# Reshaping a nanobody against an AIG2 family protein

A glutamate stood out in the binding site of this target, an AIG2 family protein from Methanohalobium. Set in a loop beside a hydrophobic patch, it met two loops of the starting nanobody at once.

Target sequence: MYVFVYGTLKSGCVNSNLLNDADFISSASTIDKYTMLDFGIFPGVVEGNTSKIYGEVYDVDFNTLVSIDEFEGVWFCRDEVRLDNNIIAYMYFLVQIPDAFDNKYEIVESGNWQC

Starting nanobody: EVQLLESGGGLVQAGDSLRLSCAASGRTFSRYSMGWFRQAPGKEREFVAAISSIVDPTYYADSVKGRFTISRDNAKNTVYLQMNSLKPEDTAIYYCAATTLLHRRLLRSPEGYDYWGQGTQVTVSS

A model of the two together, with the target as the first chain:
């Protein structure tokens, strides 16, 4: 199963350990455009037309996918996206802005979040 | 929390245009994604259009795409539905709805919305 990560799960980022048992496939970008928000300590992607999203593709097993779902919690859901390397992968979308971060975010115009 | 009041419904001929308005009361209108739904007699409430609270992307049911336009004015706490080239099958009660959710699948479902207006009747005669 392919998962596309754009935030704190990326290689070298604070939560990359959740992907320790996953196979790194490549860097990639989404075919479609979205809007990436930066909350300071993590990003979130919502629908929009701001940019492609840049990130990393991993091949994960079912246990790793469940761990990522639990980590993402109630604030994110996954949906399939097409990537520029012809892979269809799960990407996590922000379903709601947490109350603690209301009006406390910036748009990432590049679609490429740096940890 | 928000209260919603639709207006602009009425009786028109096929091919006519109407503009629905939904006035919202409350402190935080700009936080809400807004939707329009409709319900014809004997049918379930169906999705018409939605506009996100973030960067304002819009979504439409296939049956209205190209004919209807959703827009919002945060300064007036109002969402609009411009309905062009109206058809008899557009006859329904139109409901405005609000949610803090952002994902397109959730915005297309009545279950994704927390607040609803009372509706406004649109009748299109042939």
């Amino acid at each position: 199963m392919y998962v596309f990560v754009y935030g704190t799960l990326k290689s070298g980022c604070v939560n990359s350990n959740l992907l320790n048992d996953a196979d790194f496939i490549s860097s990639a970008s989404t075919i479609d455009k979205y809007t990436m928000l930066d909350f300071g300590i993590f990003p979130g992607v919502v629908e929009g037309n701001t940019s492609k999203i840049y990130g990393e593709v991993y091949d994960v097993d079912f246990n790793t996918l469940v761990s990522i779902d639990e980590f993402e919690g109630v604030w994110f859901c996954r949906d399939e996206v097409r990537l520029d390397n012809n892979i269809i992968a799960y990407m996590y979308f922000l379903v709601q802005i947490p109350d603690a971060f209301d009006n406390k975010y910036e748009i990432v115009e590049s679609g490429n979040w740096q940890c | 929390e928000v209260q919603l009041l639709e207006s602009g419904g009425g009786l028109v001929q096929a091919g006519d245009s109407l503009r629905l308005s939904c006035a919202a009361s409350g402190r935080t209108f700009s936080r809400y994604s807004m939707g329009w739904f409709r319900q014809a007699p004997g049918k379930e409430r169906e999705f018409v259009a939605a506009i996100s609270s973030i960067v304002d992307p819009t979504y439409y049911a296939d049956s209205v795409k190209g004919r209807f336009t959703i827009s919002r004015d945060n300064a007036k706490n109002t969402v609009y539905l411009q309905m062009n080239s109206l058809k008899p099958e557009d006859t329904a009660i139109y409901y405005c709805a609000a949610t803090t959710l952002l994902h397109r699948r959730l915005l297309r479902s009545p279950e994704g919305y927390d607040y609803w207006g009372q509706g406004t009747q649109v009748t299109v005669s042939s």

All structures and binding outcomes here were computed, and none was measured. Residues are numbered sequentially along each chain, without an antibody numbering scheme.

That glutamate, Glu47, touched the binder's Pro57 and Tyr59 in CDR2 and Arg104 in CDR3. The binder's Leu102 lay against the target's Val46, Val95 and Gln96, with a backbone hydrogen bond to Val95. Each round of swaps began from the best design so far.

## Round 1: Thr100 to Ser, Leu101 to Ile

This pair of CDR3 swaps was predicted to reduce affinity, and the starting design stayed. Thr100 had hydrogen-bonded to the target's Gln96, and Leu101 had rested against the same residue. The variant could not be placed reliably on the target, so no new contacts explained the result.

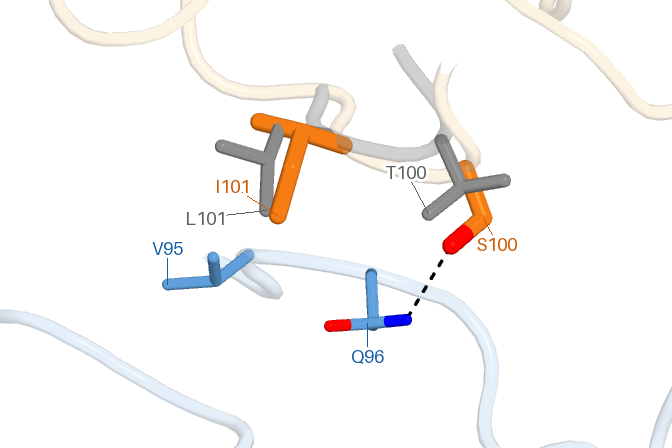
Thr100 to Ser and Leu101 to Ile near the target's Val95 and Gln96, with old side chains gray, new ones orange and target residues blue. Only one of the repeated predictions is pictured each time, with dashes for its possible hydrogen bonds; only those that persist from model to model count as bonds in the text.

## Round 2: Arg31 to Lys, Leu102 to Ile, His103 to Tyr, Arg104 to Lys

Predicted affinity turned out higher, and all four swaps were kept. In CDR3, Ile102 retained leucine's contacts and added the target's Leu94 and Ile97. Tyr103, like histidine, lay against the target's Cys77 and Phe93, and it also hydrogen-bonded to Asp79.

Lys104 kept the salt bridge to the target's Glu47 but lost the one to Asp79, while Lys31 in CDR1 gave up arginine's bridges to Asp99 and Asp102. Better hydrophobic packing may have outweighed these losses.

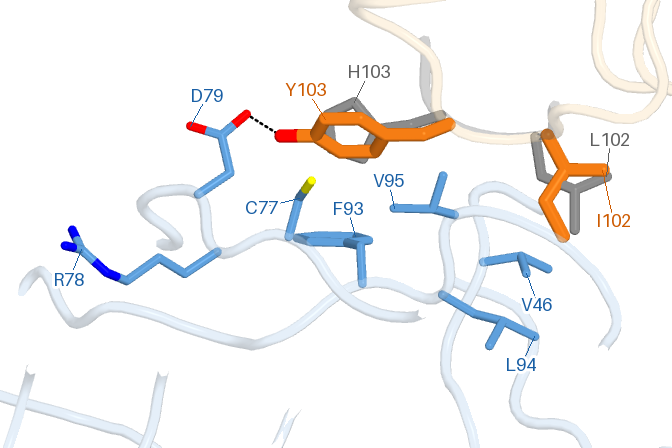
Leu102 to Ile and His103 to Tyr among the target's Val46, Cys77, Asp79, Phe93, Leu94 and Val95.

## Round 3: Tyr103 to His, Lys104 to Arg

Restoring these two original residues was classed as affinity-reducing in the model, and the variant was dropped. Both kept the same target partners, although the binder's Ile102 lost touch with the target's Ile97. The contacts explained little, but the result suggested that Tyr103, Lys104 or both had helped in round 2.

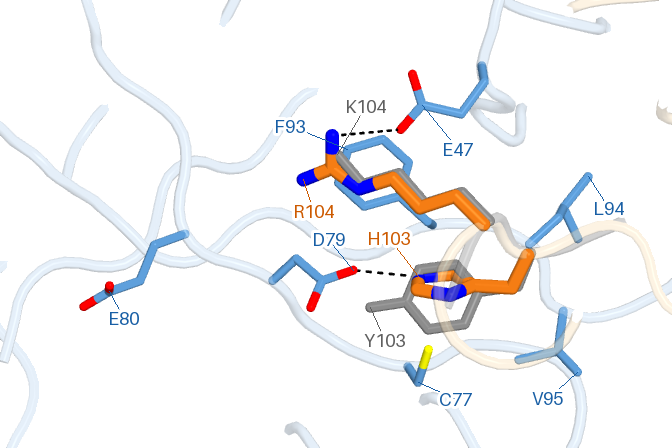
Tyr103 to His and Lys104 to Arg beside the target's Glu47, Cys77, Asp79 and Phe93.

## Round 4: Ile54 to Val, Pro57 to Val, Thr100 to Lys

This variant enhanced predicted affinity and became the best design so far. Thr100 had by now only grazed the target's Gln96, whereas Lys100 lay along it and reached Asp99 to form a salt bridge. In CDR2, Val54 kept the target's Leu37 and Ile97 but lost Val46, and Val57 took over proline's contact with Glu47. The new charge pair was a plausible, though not isolated, source of the gain.

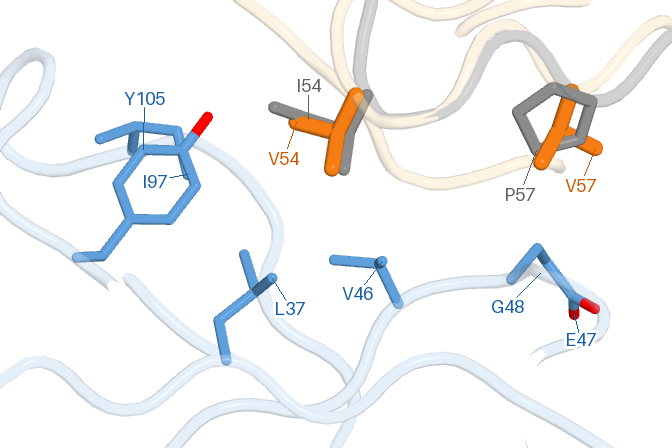
Ile54 to Val and Pro57 to Val near the target's Leu37, Val46, Glu47 and Ile97.

## Round 5: Val54 to Leu, Val57 to Leu

Computed affinity came out lower, so both valines stayed. Leu54 traded the target's Leu37 and Ile97 for Val46, while Leu57 still touched Glu47. Added contacts in CDR3 did not compensate. Isoleucine and valine at binder position 54 had both reached Leu37 and Ile97, so branching close to the backbone may have suited that spot.

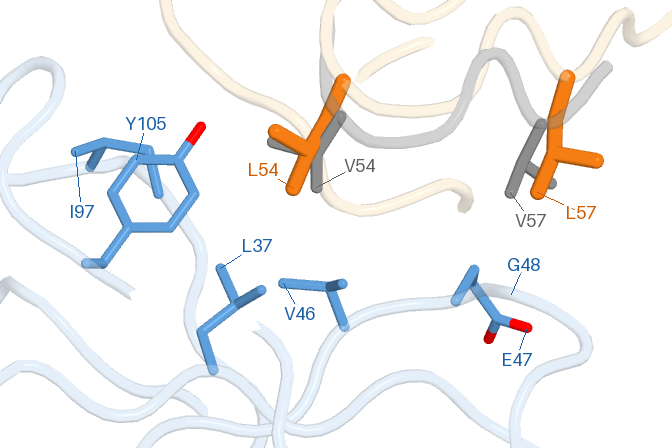
Val54 to Leu and Val57 to Leu near the target's Leu37, Val46, Glu47 and Ile97.

## Round 6: Ser52 to Gln, Leu101 to Ile

The prediction classed this pair as affinity-enhancing, and both were carried forward. Ser52 in CDR2 had made no lasting contact, but the longer Gln52 hydrogen-bonded to the backbone of the target's Glu47. Ile101, like leucine, only brushed the target's Val95 and Gln96, and the binder's Tyr103 gained a backbone hydrogen bond to Val95. Glutamine seemed the likelier contributor, and isoleucine, part of the round 1 variant, was at least tolerated here.

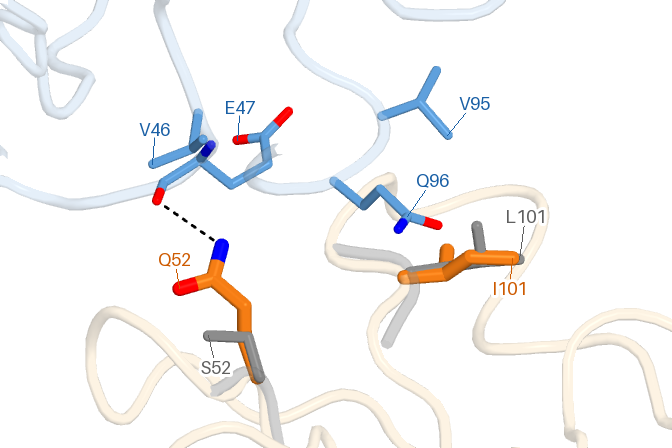
Ser52 to Gln and Leu101 to Ile beside the target's Val46, Glu47, Val95 and Gln96.

## Round 7: Val57 to His, Lys100 to His, Tyr103 to Asp, Arg105 to Tyr

Together these swaps were predicted to weaken binding, and none was kept. Asp103 lost the ring's contacts with the target's Cys77 and Phe93 and put a negative charge near Asp79. His100 lost the salt bridge to the target's Asp99, and Tyr105 replaced the one to Asp79 with a hydrogen bond. His57 added a contact with the target's Gly48, and Lys104 regained a bridge to Asp79, apparently too little to offset the losses.

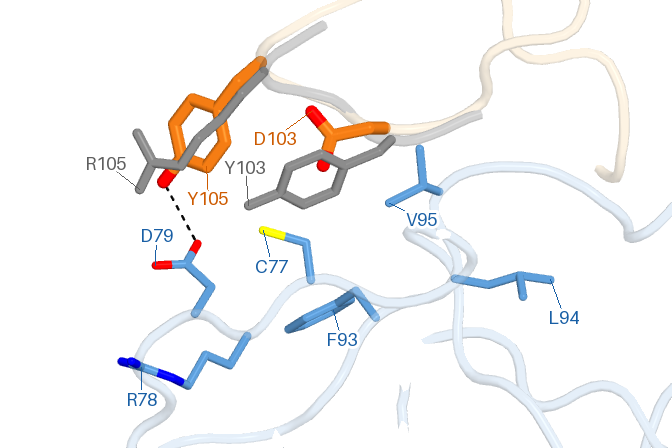
Tyr103 to Asp and Arg105 to Tyr near the target's Cys77, Asp79, Phe93 and Val95.

## Round 8: Val55 to Gly, Arg105 to Lys

Modelled affinity rose, giving a new best design so far. Val55 in CDR2 had only skimmed the target's Thr35, Glu47 and Gly48, and glycine made no stable contact. Lys105 preserved arginine's salt bridge to the target's Asp79, while the binder's Tyr103 lost its backbone bond to Val95. The contacts did not account for the gain, though glycine may have eased the loop's conformation.

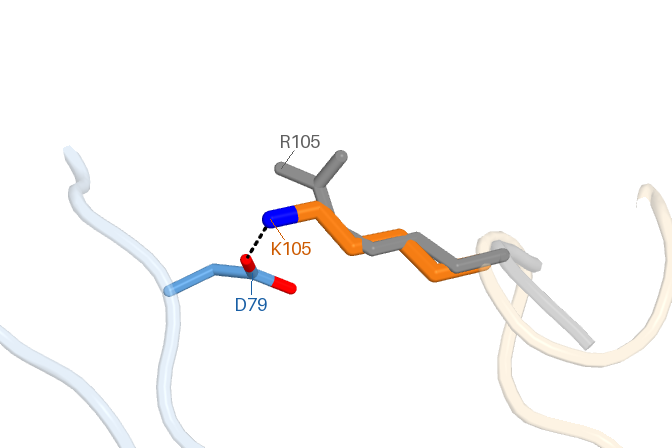
Arg105 to Lys beside the target's Asp79.

## Round 9: Gln52 to Tyr, Ile102 to Phe

This variant was classed as strongly affinity-reducing in the model and was set aside. Tyr52 lay against the target's Val46 and Glu47 but lost glutamine's hydrogen bond. Phe102 kept isoleucine's partners and added the target's Val95, yet the binder's Lys104 lost its salt bridge to Glu47 and Ile101 slipped off Val95. Two bulky rings near the target's Val46 may have displaced their neighbours.

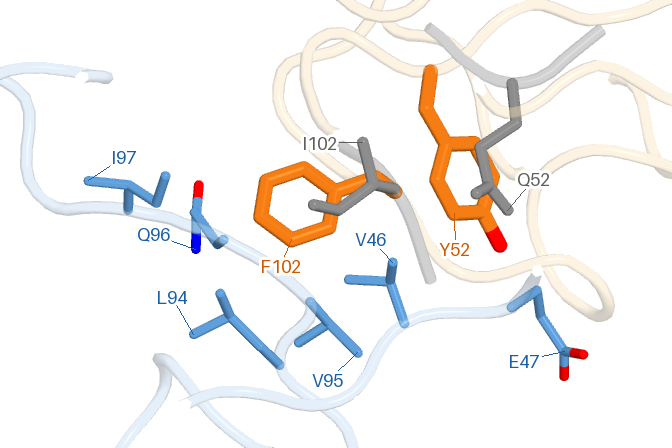
Gln52 to Tyr and Ile102 to Phe around the target's Val46, Glu47, Leu94, Val95 and Ile97.

## Round 10: Ile101 to Glu, Leu106 to His

These CDR3 swaps were predicted to be roughly affinity-neutral and were not adopted. Glu101 touched the target's Val95 as isoleucine had. Leu106 had scarcely reached Val95, and His106 only grazed it and Cys77. Tolerance of such different chemistry suggested that both positions were peripheral.

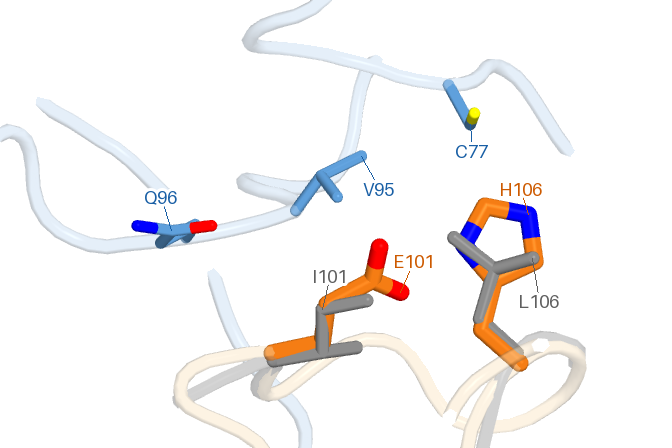
Ile101 to Glu and Leu106 to His near the target's Cys77, Val95 and Gln96.

## Round 11: Val57 to Ser, Lys100 to Gln, Leu106 to Tyr

Expected affinity was lower, and the best design so far stood. Ser57 added hydrogen bonds to the backbone of the target's Glu47 and Gly48, and Tyr106 settled against Val95. Gln100 still lay on the target's Gln96 but could not form a salt bridge with Asp99. The binder's Lys31, which had come to pair with the target's Asp102, lost that bridge too. The lost charge pairs may have outweighed the new contacts.

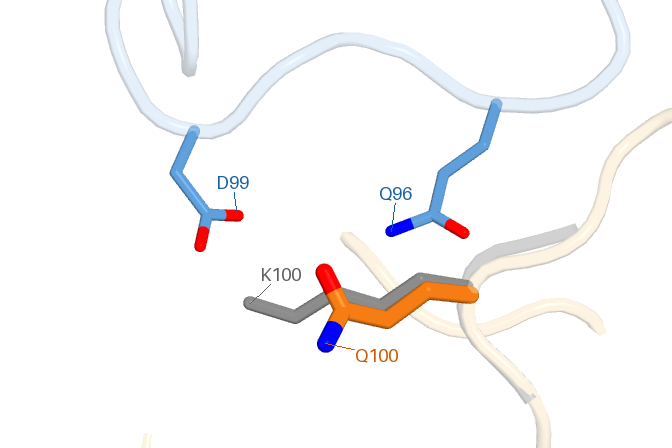
Lys100 to Gln beside the target's Gln96 and Asp99.

## Round 12: Gln52 to Glu, Lys105 to Val

The computed classification was strongly affinity-reducing, and both swaps were discarded. Glu52 lost the hydrogen bond to the target's Glu47 backbone, as expected when an amide donor becomes a carboxylate. Val105, short and uncharged, lost the salt bridge to the target's Asp79. Both swaps made the binder more negative against an acidic surface, which probably added to the cost.

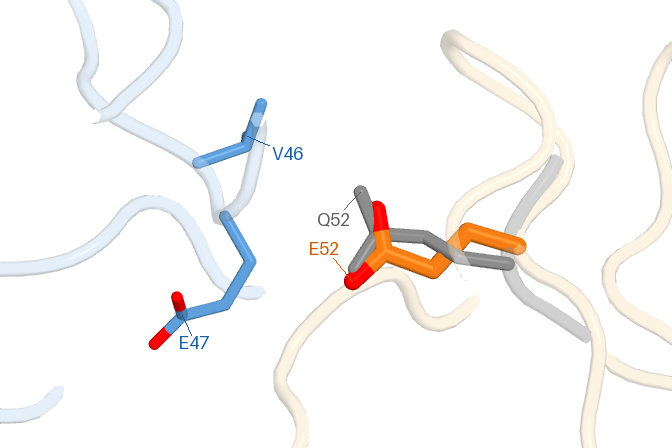
Gln52 to Glu beside the target's Val46 and Glu47.

## Round 13: Lys100 to Gln, Ile102 to Leu, Leu106 to Phe

This combination left predicted affinity about the same and was not retained. Gln100 again gave up the bridge to the target's Asp99. Leu102 lost the target's Leu94 and Gln96 but kept Val46, Ile97 and the backbone bond to Val95. Phe106 gained firmer contact with the target's Cys77 and Val95. Either that packing compensated, or the lost contacts mattered only modestly.

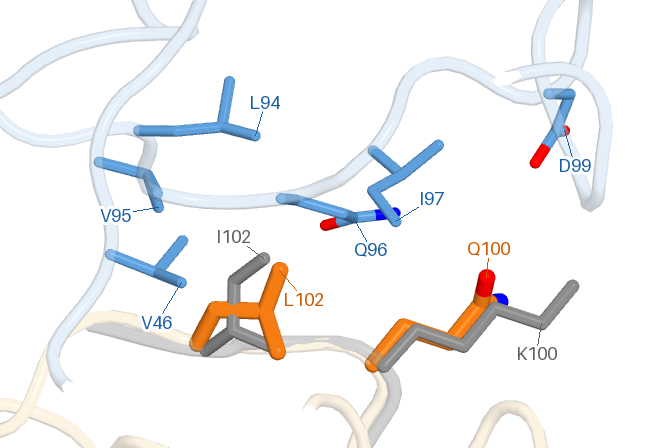
Lys100 to Gln and Ile102 to Leu near the target's Val46, Leu94, Gln96, Ile97 and Asp99.

## Round 14: Lys31 to Thr, Lys100 to Asn, Ile101 to Ser, Tyr103 to Gly

Predicted affinity fell sharply, and the variant was dropped. The swaps removed the lysines paired with the target's Asp102 and Asp99, along with side chains covering Cys77, Phe93 and Val95. No dependable bound structure emerged, so the loss could not be traced to any one swap.

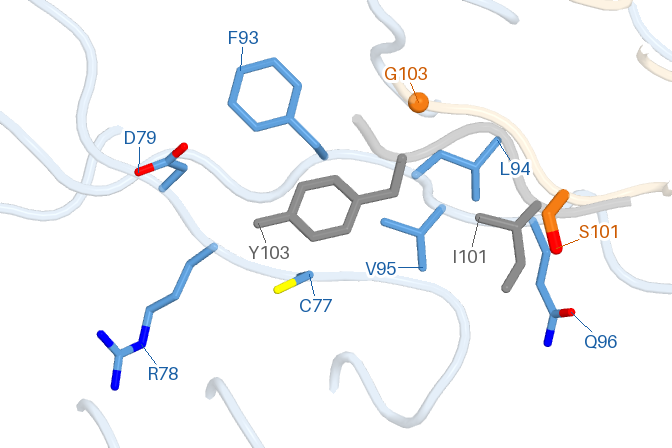
Ile101 to Ser and Tyr103 to Gly near the target's Cys77, Phe93, Val95 and Gln96.

## Round 15: Gln52 to Arg, Tyr103 to Arg

The model classed this pair as strongly affinity-reducing, and neither was kept. Arg52 preserved the hydrogen bond to the target's Glu47 backbone. Arg103 formed salt bridges with the target's Glu47 and Asp79 and still touched Phe93, but left Cys77 and Val95. The binder's Lys104 lost its own bridge to Glu47. The arginines may have competed for an already paired carboxylate while sacrificing aromatic packing.

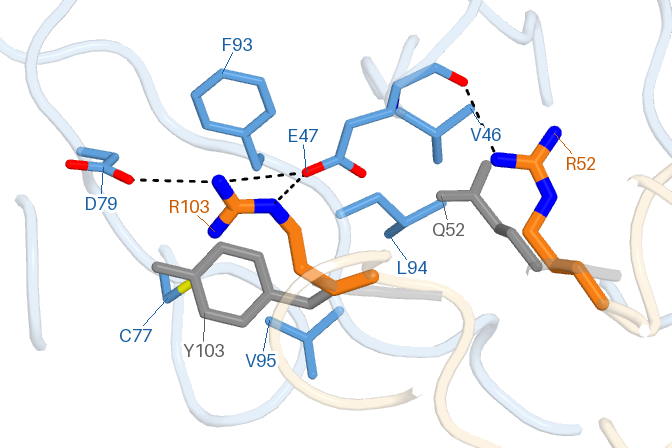
Gln52 to Arg and Tyr103 to Arg among the target's Glu47, Cys77, Asp79, Phe93 and Val95.

## The best design

The round 8 design, carrying the swaps from rounds 2, 4, 6 and 8, was the best overall. It was predicted to bind far better than the start, with a confidently modelled interface.

Final nanobody: EVQLLESGGGLVQAGDSLRLSCAASGRTFSKYSMGWFRQAPGKEREFVAAIQSVGDVTYYADSVKGRFTISRDNAKNTVYLQMNSLKPEDTAIYYCAATKIIYKKLLRSPEGYDYWGQGTQVTVSS

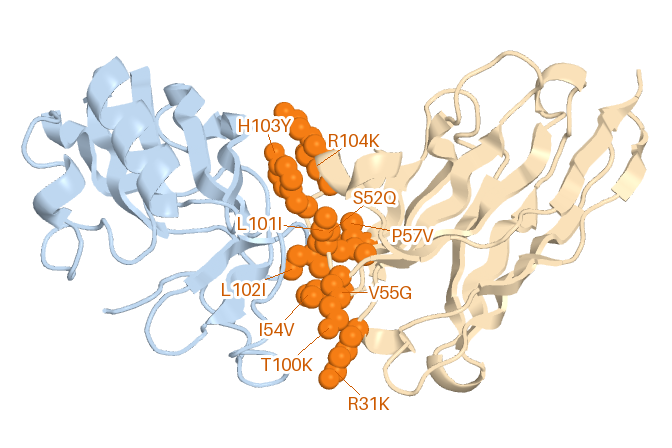
The final complex, with the target pale blue, the binder pale orange and side chains that differ from the start as orange spheres.

## What this target wants from a binder

The predictions favored a hydrophobic centre in CDR3. At binder position 102, isoleucine or leucine covered the target's Val46 and Ile97 while the backbone bonded to Val95. At binder position 103, tyrosine covered Cys77, Phe93 and Val95.

Around that centre, they favored lysines at binder positions 31, 100, 104 and 105, facing the target's Asp102, Asp99, Glu47 and Asp79 respectively, although the bridge from position 100 could be lost in one combination without clear cost. In CDR2 they favored glutamine at 52, bonding to the target's Glu47 backbone, with Val57 and Tyr59 against the same residue, valine at 54 and glycine at 55. Binder positions 101 and 106 accepted varied side chains.

The predictions disfavored variants with charged or bulky residues at binder position 52, phenylalanine at 102, no ring at 103 or no positive charge at 105. Because swaps always came in groups, these preferences remained inferences. Even on this acidic surface, extra positive charge did not improve predicted binding when it came at the expense of existing contacts.